Binding a DUF732 domain-containing protein with an antibody Fv

This site on a DUF732 domain-containing protein from Mycobacteriaceae poses a problem of mixed chemistry. Its helices and loops set greasy side chains beside charges, hydroxyls and exposed backbone, so a binder must cover the nonpolar patches without leaving buried polar groups unpaired. All structures and outcomes here come from computation rather than measurement.

Target: MKYLVGIMLSLAAGAVASATPAAASEDEFVREMQTRYAFLTDGQLRAEGAKICSVLGGGTPASDAVGMVREDLGVSISAAGEIVSAAVVQLGC

Starting design: VH: EVQLVQSGAEVKKPGASVKVSCKASGYTFTNHSMHWVRQAPGQGLEWIGGINPGFGKAVYRRKFQGRVTMTADTSTSTVYMELSSLRSEDTAVYYCARQSKHDALEVWGQGTLVTVSS VL: DVQVTQSPSSLSASVGDRVTITCRSSQSVYSPWTGYDLSWYLHKPGKAPQLLIYEASNRESGVPDRFSGSGSGTDFTLTISSLQPEDFATYYCMQVDGMILTFGQGTKVEIK

Here is the predicted structure of the unmutated complex.
């Protein structure tokens, strides 16, 4: 994603360098989702993004992840689908 | 059965505020956003704003920004809309409506008439 | 901001007529998960609005099959295949864009 730009300022690629890009990617995920879904808080989106990545990494189908997000955040299917898609793209899950 | 029951009619003077309630029942209150829609005499339906009751955050139509506040009380499953600095053009029937998982307003309250007159 | 325009503003028809109402939005709002987040409502004086169609073409439970929705992109249509006396009402389309809901201005259907 475009967030690859801002966090790699002074660090060479290394075993632990991913923490900073991951945090920057998480910030972008939150910012993008809040633009369209302003009622969702920073903390809710960060927690939900991590949960999405966890379940997808465990083999959960994307459609089930959408159902999970809809219930967790009280949002429509369209909103939940966008949040899951953005998590995949922005967070690399 | 899902129901939305609104508070009764209000008569207000210009410059005053009104607070309309919408009590929800028959579903998990925090799983659906609640919206407020009004209809002034001779006019169409107009969206005012919406609130996610689980988080208490609201989004307002820009026209109403600064004059409207929406809140939710999860202990009573009730959403409130407060409109301030009332004008005669705010005379309308105000509806609460629940957003479905399909982004439609599937369930509506019975409406609350707010009359603003001198 | 999305603008939503209905046509016609009003119409008169007889029981049994086919009625078509159109809704045009200034922007296409599409979700790969649900399609177009456009819905149709019926509203009679003294009663709350009633959902007829959601996601452009899906009939809400309990709505008679004479009501159908179609369309894509920016152009959407509500069709009443055979108008009944109880269909005398004002009809609205509504489009969702994120958290913003936008209603059309309404179409009043009058029985001749």
């Amino acid at each position: 994603m475009k967030y690859l730009v801002g966090i790699m300022l002074s660090l060479a690629a290394g075993a632990v360098a991913s923490a900073t890009p991951a945090a920057a990617s998480e910030d972008e995920f939150v910012r993008e989702m809040q633009t369209r879904y302003a009622f969702l808080t920073d903390g809710q989106l960060r927690a939900e993004g991590a949960k999405i990545c966890s379940v997808l990494g465990g083999g959960t189908p994307a459609s089930d992840a959408v159902g999970m997000v809809r219930e967790d955040l009280g949002v429509s299917i369209s909103a939940a689908g966008e949040i899951v898609s953005a998590a995949v793209v922005q967070l690399g899950c | 059965e899902v129901q939305l029951v609104q508070s009764g009619a209000e008569v207000k003077k210009p410059g005053a505020s009104v607070k309309v309630s919408c009590k929800a029942s028959g579903y998990t209150f925090t799983n659906h956003s609640m919206h407020w829609v009004r209809q002034a005499p001779g006019q169409g339906l107009e969206w005012i704003g919406g609130i996610n009751p689980g988080f208490g955050k609201a989004v307002y139509r820009r026209k109403f920004q600064g004059r409207v506040t929406m809140t939710a009380d999860t202990s009573t499953s009730t959403v409130y809309m407060e409109l301030s600095s009332l004008r005669s053009e705010d005379t309308a029937v105000y509806y609460c409506a629940r957003q479905s998982k399909h982004d439609a307003l599937e369930v509506w309250g019975q409406g609350t008439l707010v009359t603003v007159s001198s | 901001d999305v603008q939503v325009t209905q046509s016609p503003s009003s119409l008169s028809a007889s029981v049994g007529d086919r009625v078509t109402i159109t809704c045009r939005s200034s922007q296409s709002v599409y979700s790969p998960w649900t399609g177009y987040d456009l819905s149709w409502y019926l509203h009679k004086p003294g009663k709350a609005p009633q959902l007829l169609i959601y996601e452009a073409s899906n009939r809400e439970s309990g709505v008679p099959d004479r009501f159908s929705g179609s369309g894509s992109g920016t152009d959407f249509t509500l069709t009443i295949s055979s108008l009944q006396p109880e269909d005398f009402a004002t009809y609205y389309c509504m489009q969702v864009d994120g958290m913003i809901l936008t209603f059309g201005q309404g179409t009043k259907v009058e029985i001749k």

Numbering is sequential along each chain. Binder residues are marked VH or VL, and unmarked numbered residues belong to the target. Each variant is made from the running best, initially the starting design.

We begin with isoleucine in place of VH Thr30, which grazes Gly74. The variant's predicted affinity sinks far below the running best. No reliable pose emerges, and so faint a contact does not explain the loss. Threonine stays.

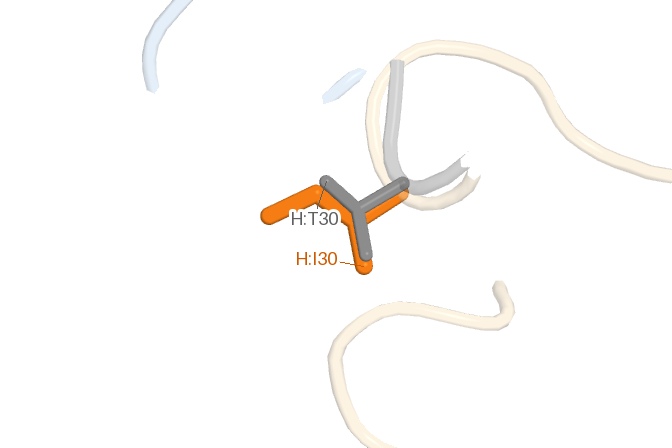
Isoleucine (orange) in place of VH Thr30 (gray), overlaid on the earlier pose, with no target residue (blue in close-ups) near enough to draw. Here and below, any dashes link polar atoms that lie close in one sampled model; the text goes by what most predictions agree on, which may be fewer bonds.

Next come glutamate in place of VH Asp103, which hydrogen-bonds to Ser76, and lysine in place of VL Gly98, which brushes Arg36 and Tyr37. If the binder acquires both, the complex is expected to be far less stable. Its geometry is uncertain. The longer acid may overshoot its partner, or lysine may repel Arg36. Neither is kept.

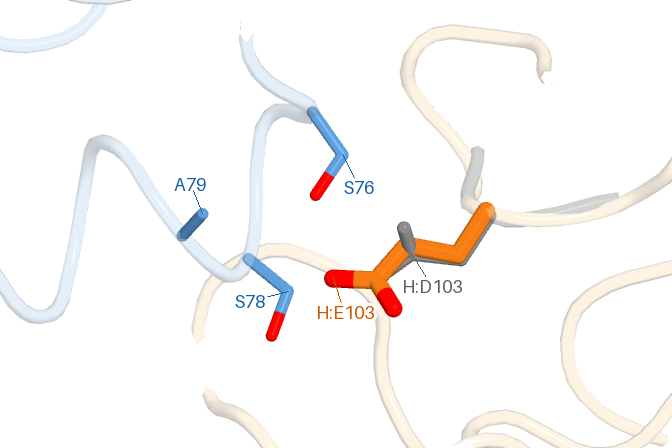
Glutamate in place of VH Asp103, overlaid on the earlier pose beside target Ser76, Ser78 and Ala79.

Now take histidine in place of VH Phe55, which rests against Leu40, Gln44 and Leu73, with glutamine in place of VL Asp37, which hydrogen-bonds to Ser78. Carrying these, the binder is greatly impaired in predicted binding, and both are dropped. Its new contacts are uncertain, and either a more polar ring or a disturbed hydrogen bond could be responsible.

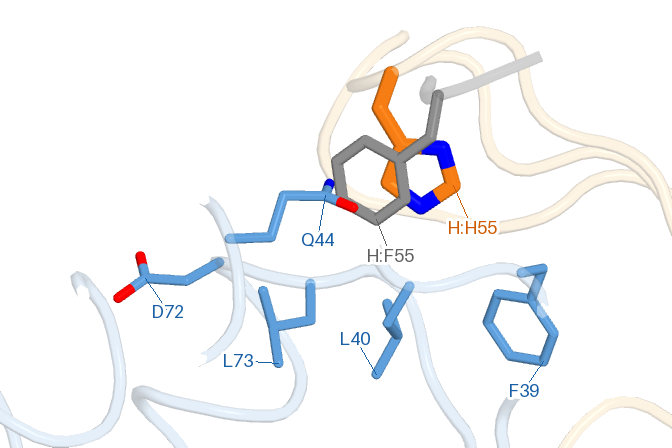
Histidine in place of VH Phe55, with target Phe39, Leu40, Gln44, Asp72 and Leu73.

Glutamate in place of VH Phe55 changes that same leucine-facing position alone. This variant's modelled grip is far looser than before, so phenylalanine remains. There is no dependable pose, but burying a charge between leucines is probably costly.

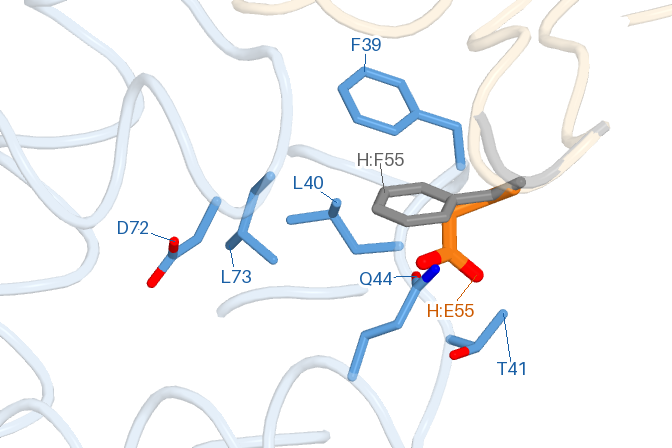
Glutamate in place of VH Phe55, overlaid on the earlier pose near target Phe39, Leu40, Gln44 and Leu73.

Consider tyrosine in place of VH Asn31, which skims Glu71 and Gly74, with glycine in place of VL Ser31, which hydrogen-bonds to Ser78. Swapping these in is predicted to leave a much weaker binder, with no settled placement. Tyrosine may crowd the interface, while glycine removes a hydroxyl and may loosen its loop. The effects cannot be separated, and the pair is discarded.

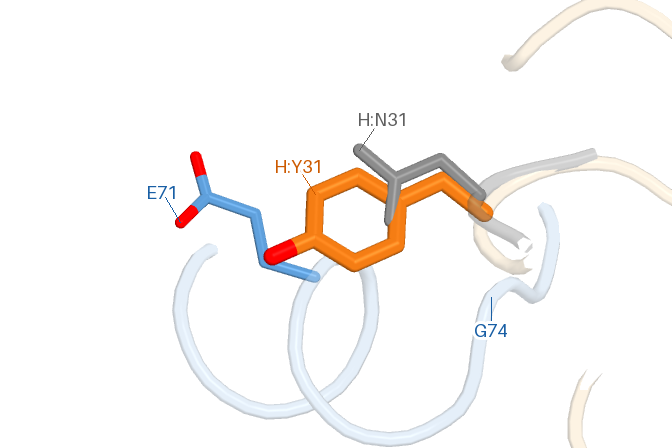
Tyrosine in place of VH Asn31, overlaid on the earlier pose beside target Glu71 and Gly74.

Histidine in place of VL Trp33 replaces a ring that lies against Val66 and Gly81 and hydrogen-bonds to Ser85 and the Gly81 backbone. With histidine there, the modelled binder appears to underperform the running best badly. Its pose is unresolved, but the smaller ring plausibly covers too little helix surface. Tryptophan stays.

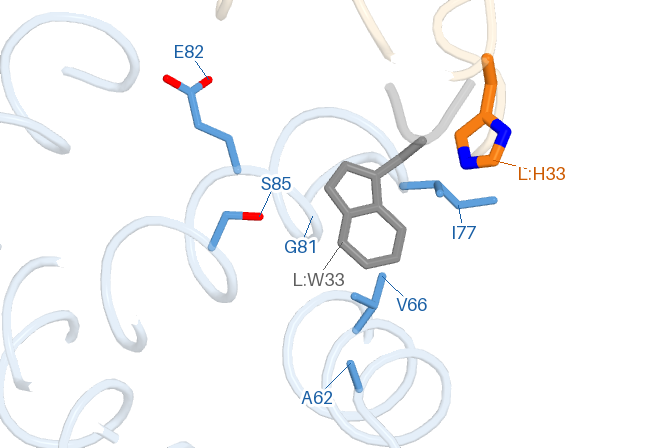
Histidine in place of VL Trp33, overlaid on the earlier pose near target Ala62, Val66, Gly81 and Ser85.

Glycine in place of VH Ser100 removes a side chain at a position that scarcely reaches Ser76. Computed affinity falls far below the running best, and serine is retained. No trustworthy pose results. The old contact explains little, though glycine might make CDR-H3 too flexible.

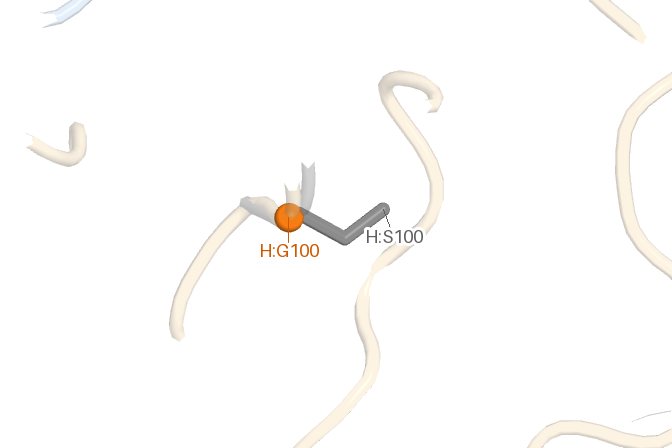
Glycine in place of VH Ser100, overlaid on the earlier pose, with no target residue near enough to draw.

Another variant has asparagine in place of VH Thr30, at the edge of Gly74, and glycine in place of VL Asp97, which forms a salt bridge with Arg36. With both acquired, the complex is expected to be much less stable, and neither is kept. Its arrangement is unclear. Losing the salt bridge is a plausible cause, but the asparagine may also contribute.

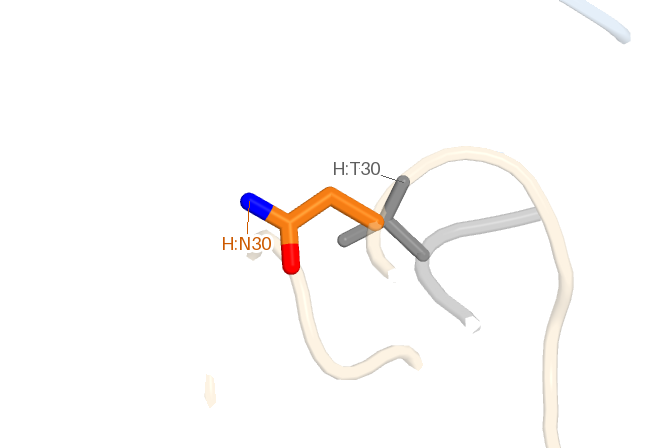
Asparagine in place of VH Thr30, with no target residue near enough to draw.

Tyrosine in place of VH His32 alters a residue with no persistent target contact. Carrying it, the binder is severely impaired in predicted binding and cannot be placed reliably. Contacts do not account for this, and histidine remains.

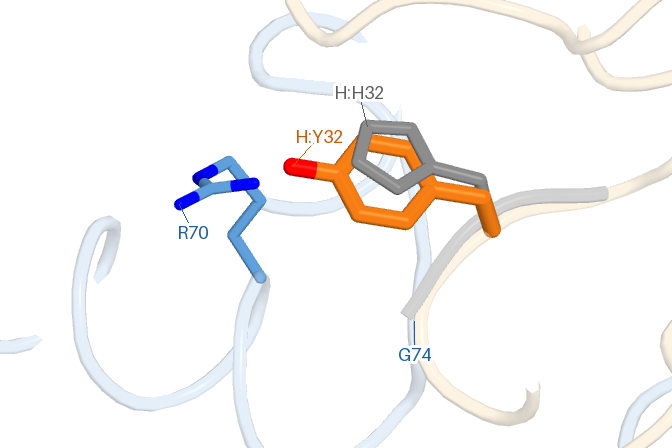
Tyrosine in place of VH His32, overlaid on the earlier pose beside target Arg70 and Gly74.

Aspartate in place of VH Phe55 returns us to the ring against Leu40, Gln44 and Leu73. The computed grip is far looser, with no clear pose, so the mutation is dropped. Together with the glutamate and histidine variants, this suggests that the patch needs a nonpolar partner.

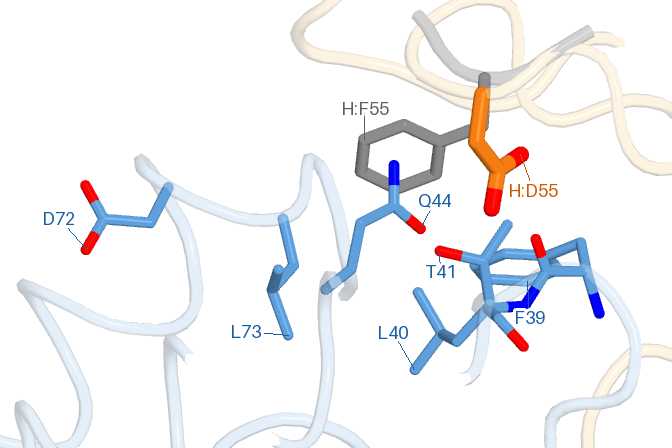
Aspartate in place of VH Phe55, overlaid on the earlier pose near target Phe39, Leu40, Gln44 and Leu73.

Tyrosine in place of VL Trp33 changes the ring that meets Val66, Gly81 and Ser85. Swapping it in is expected to leave a far weaker binder, so tryptophan remains. The new contacts are uncertain, but as with histidine, a single ring probably cannot reproduce the indole's breadth and hydrogen-bond geometry.

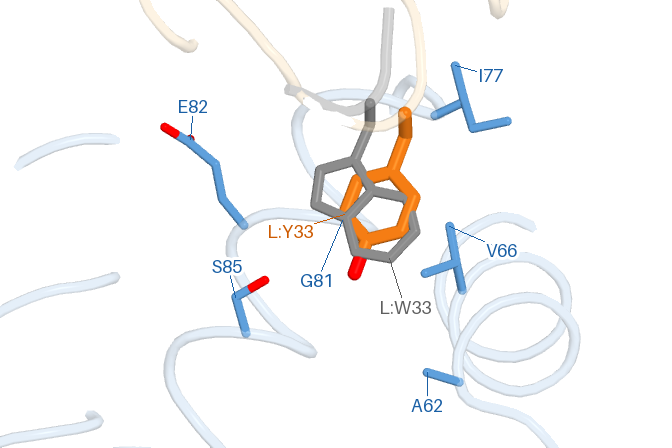
Tyrosine in place of VL Trp33, with target Ala62, Val66, Gly81 and Ser85.

Leucine in place of VH Ser33 enlarges a residue that just brushes Gly74. With leucine there, the binder is predicted to outbind the running best, and the mutation is carried forward. Leucine settles against Phe39, probably burying more of that ring. VH Asn52 shifts its hydrogen bond from the Leu73 backbone to that of Phe39, while VH Lys57 gains packing against Ala38 and a bond to the Leu40 backbone. VL Trp33 loses its bond to Ser85.

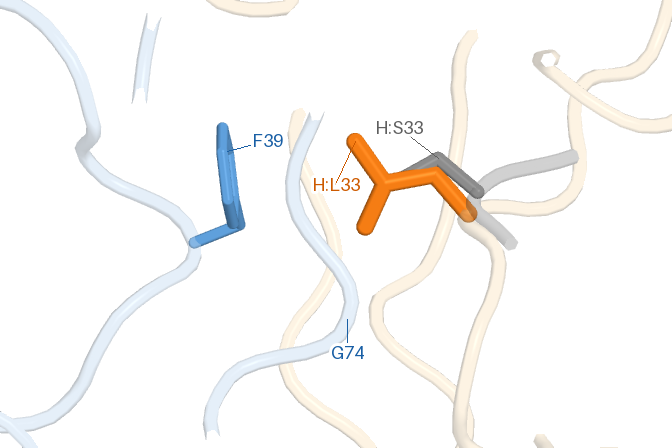
Leucine in place of VH Ser33, with target Phe39 and Gly74.

Lysine in place of VH Gly54 adds a side chain where there is no lasting target contact. The variant's predicted affinity rises above the running best, and lysine is kept. It hydrogen-bonds to the Glu71 backbone and lies along Asp72 and Leu73, while VH Asn52 switches back to the Leu73 backbone. A long, positive side chain likely suits this acidic stretch.

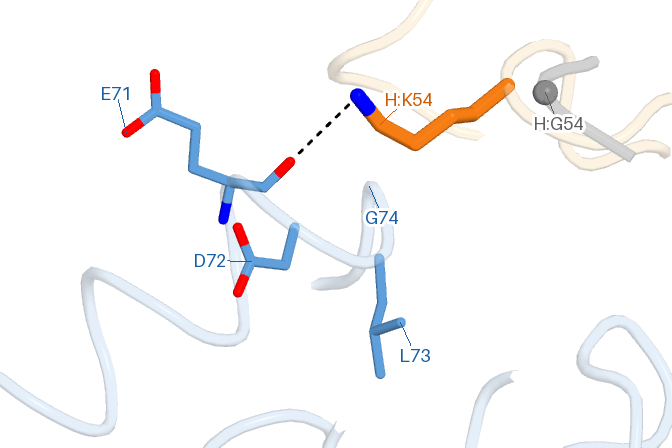
Lysine in place of VH Gly54, with target Glu71, Asp72, Leu73 and Gly74.

Now consider tryptophan in place of VH Lys101, which leans on Arg70 and Ile77 and shares a backbone-to-backbone hydrogen bond with Ile77. Assuming the binder acquires it, the complex is expected to be about as stable as before, so lysine stays. Tryptophan makes the same contacts, suggesting that backbone pairing and nonpolar bulk matter more here than charge.

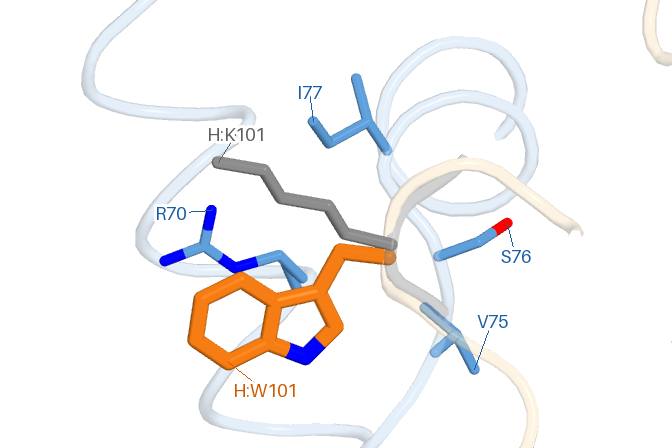
Tryptophan in place of VH Lys101, with target Arg70, Val75, Ser76 and Ile77.

Arginine in place of VH Lys57 replaces a residue that hydrogen-bonds to the Ala38 backbone and rests on Phe39. Carrying it, the binder is essentially unchanged in predicted binding, and lysine is retained. Arginine preserves both contacts and also reaches Thr41, so either long cation seems to serve.

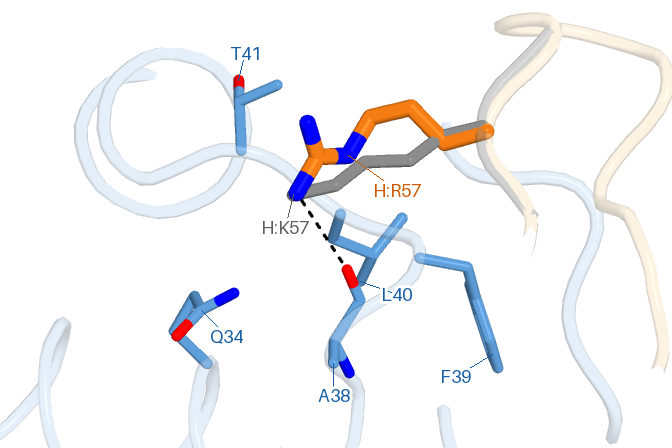
Arginine in place of VH Lys57, with target Gln34, Ala38, Phe39, Leu40 and Thr41.

Take leucine in place of VL Asp37, which by now only grazes Ser78, with alanine in place of VL Met99, which lies against Phe39. This variant's modelled grip is tighter than before, and both are kept. Leucine presses against Ser78, while alanine maintains the Phe39 contact and forms a backbone-to-backbone hydrogen bond with Arg36. Nearby, VL Ser31 takes over packing against Ser78 from VL Thr34. Leucine may avoid burying a poorly paired charge, and alanine may let its backbone approach, but neither can be credited alone.

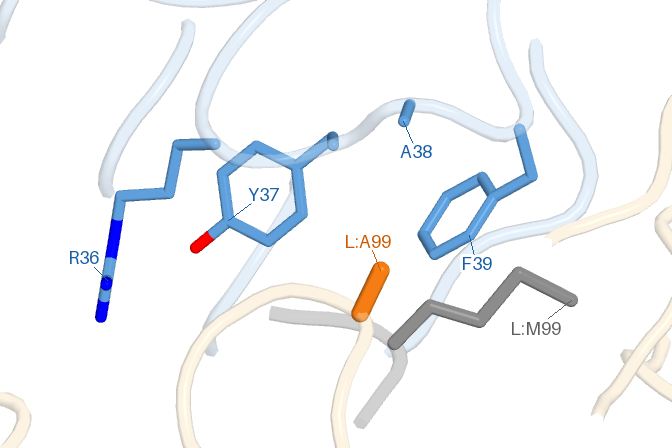
Alanine in place of VL Met99, with target Arg36, Tyr37, Ala38 and Phe39.

This variant is the overall best, combining VH Leu33, VH Lys54, VL Leu37 and VL Ala99. It is predicted to bind far better than the starting design, through a confidently modelled interface.

Final design: VH: EVQLVQSGAEVKKPGASVKVSCKASGYTFTNHLMHWVRQAPGQGLEWIGGINPKFGKAVYRRKFQGRVTMTADTSTSTVYMELSSLRSEDTAVYYCARQSKHDALEVWGQGTLVTVSS VL: DVQVTQSPSSLSASVGDRVTITCRSSQSVYSPWTGYLLSWYLHKPGKAPQLLIYEASNRESGVPDRFSGSGSGTDFTLTISSLQPEDFATYYCMQVDGAILTFGQGTKVEIK

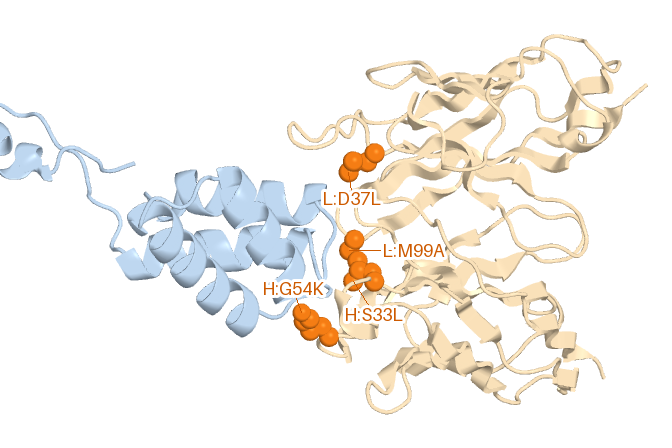
The whole final complex, with the target pale blue, the binder pale orange and side chains that differ from the start as orange spheres.

The predictions favor nonpolar cover for Phe39, Leu40 and Leu73, supplied by VH Leu33 and VH Phe55, and the broad ring of VL Trp33 over Val66 and Gly81. Around these they favor hydrogen bonds to target backbone from VH Asn52, VH Lys54 and a lysine or arginine at VH position 57. VH position 101 bonds through its own backbone and accepts lysine or tryptophan. Leucine at VL position 37 and alanine at VL position 99 are favored as a pair. VH Asp103 facing Ser76 and VL Asp97 facing Arg36 look worth preserving, although each is changed only alongside another mutation.

The predictions disfavor acids at VH position 55 and smaller rings at VL position 33. They also warn against isoleucine in place of VH Thr30, tyrosine in place of VH His32 and glycine in place of VH Ser100: a residue that hardly meets the target is not necessarily free to change.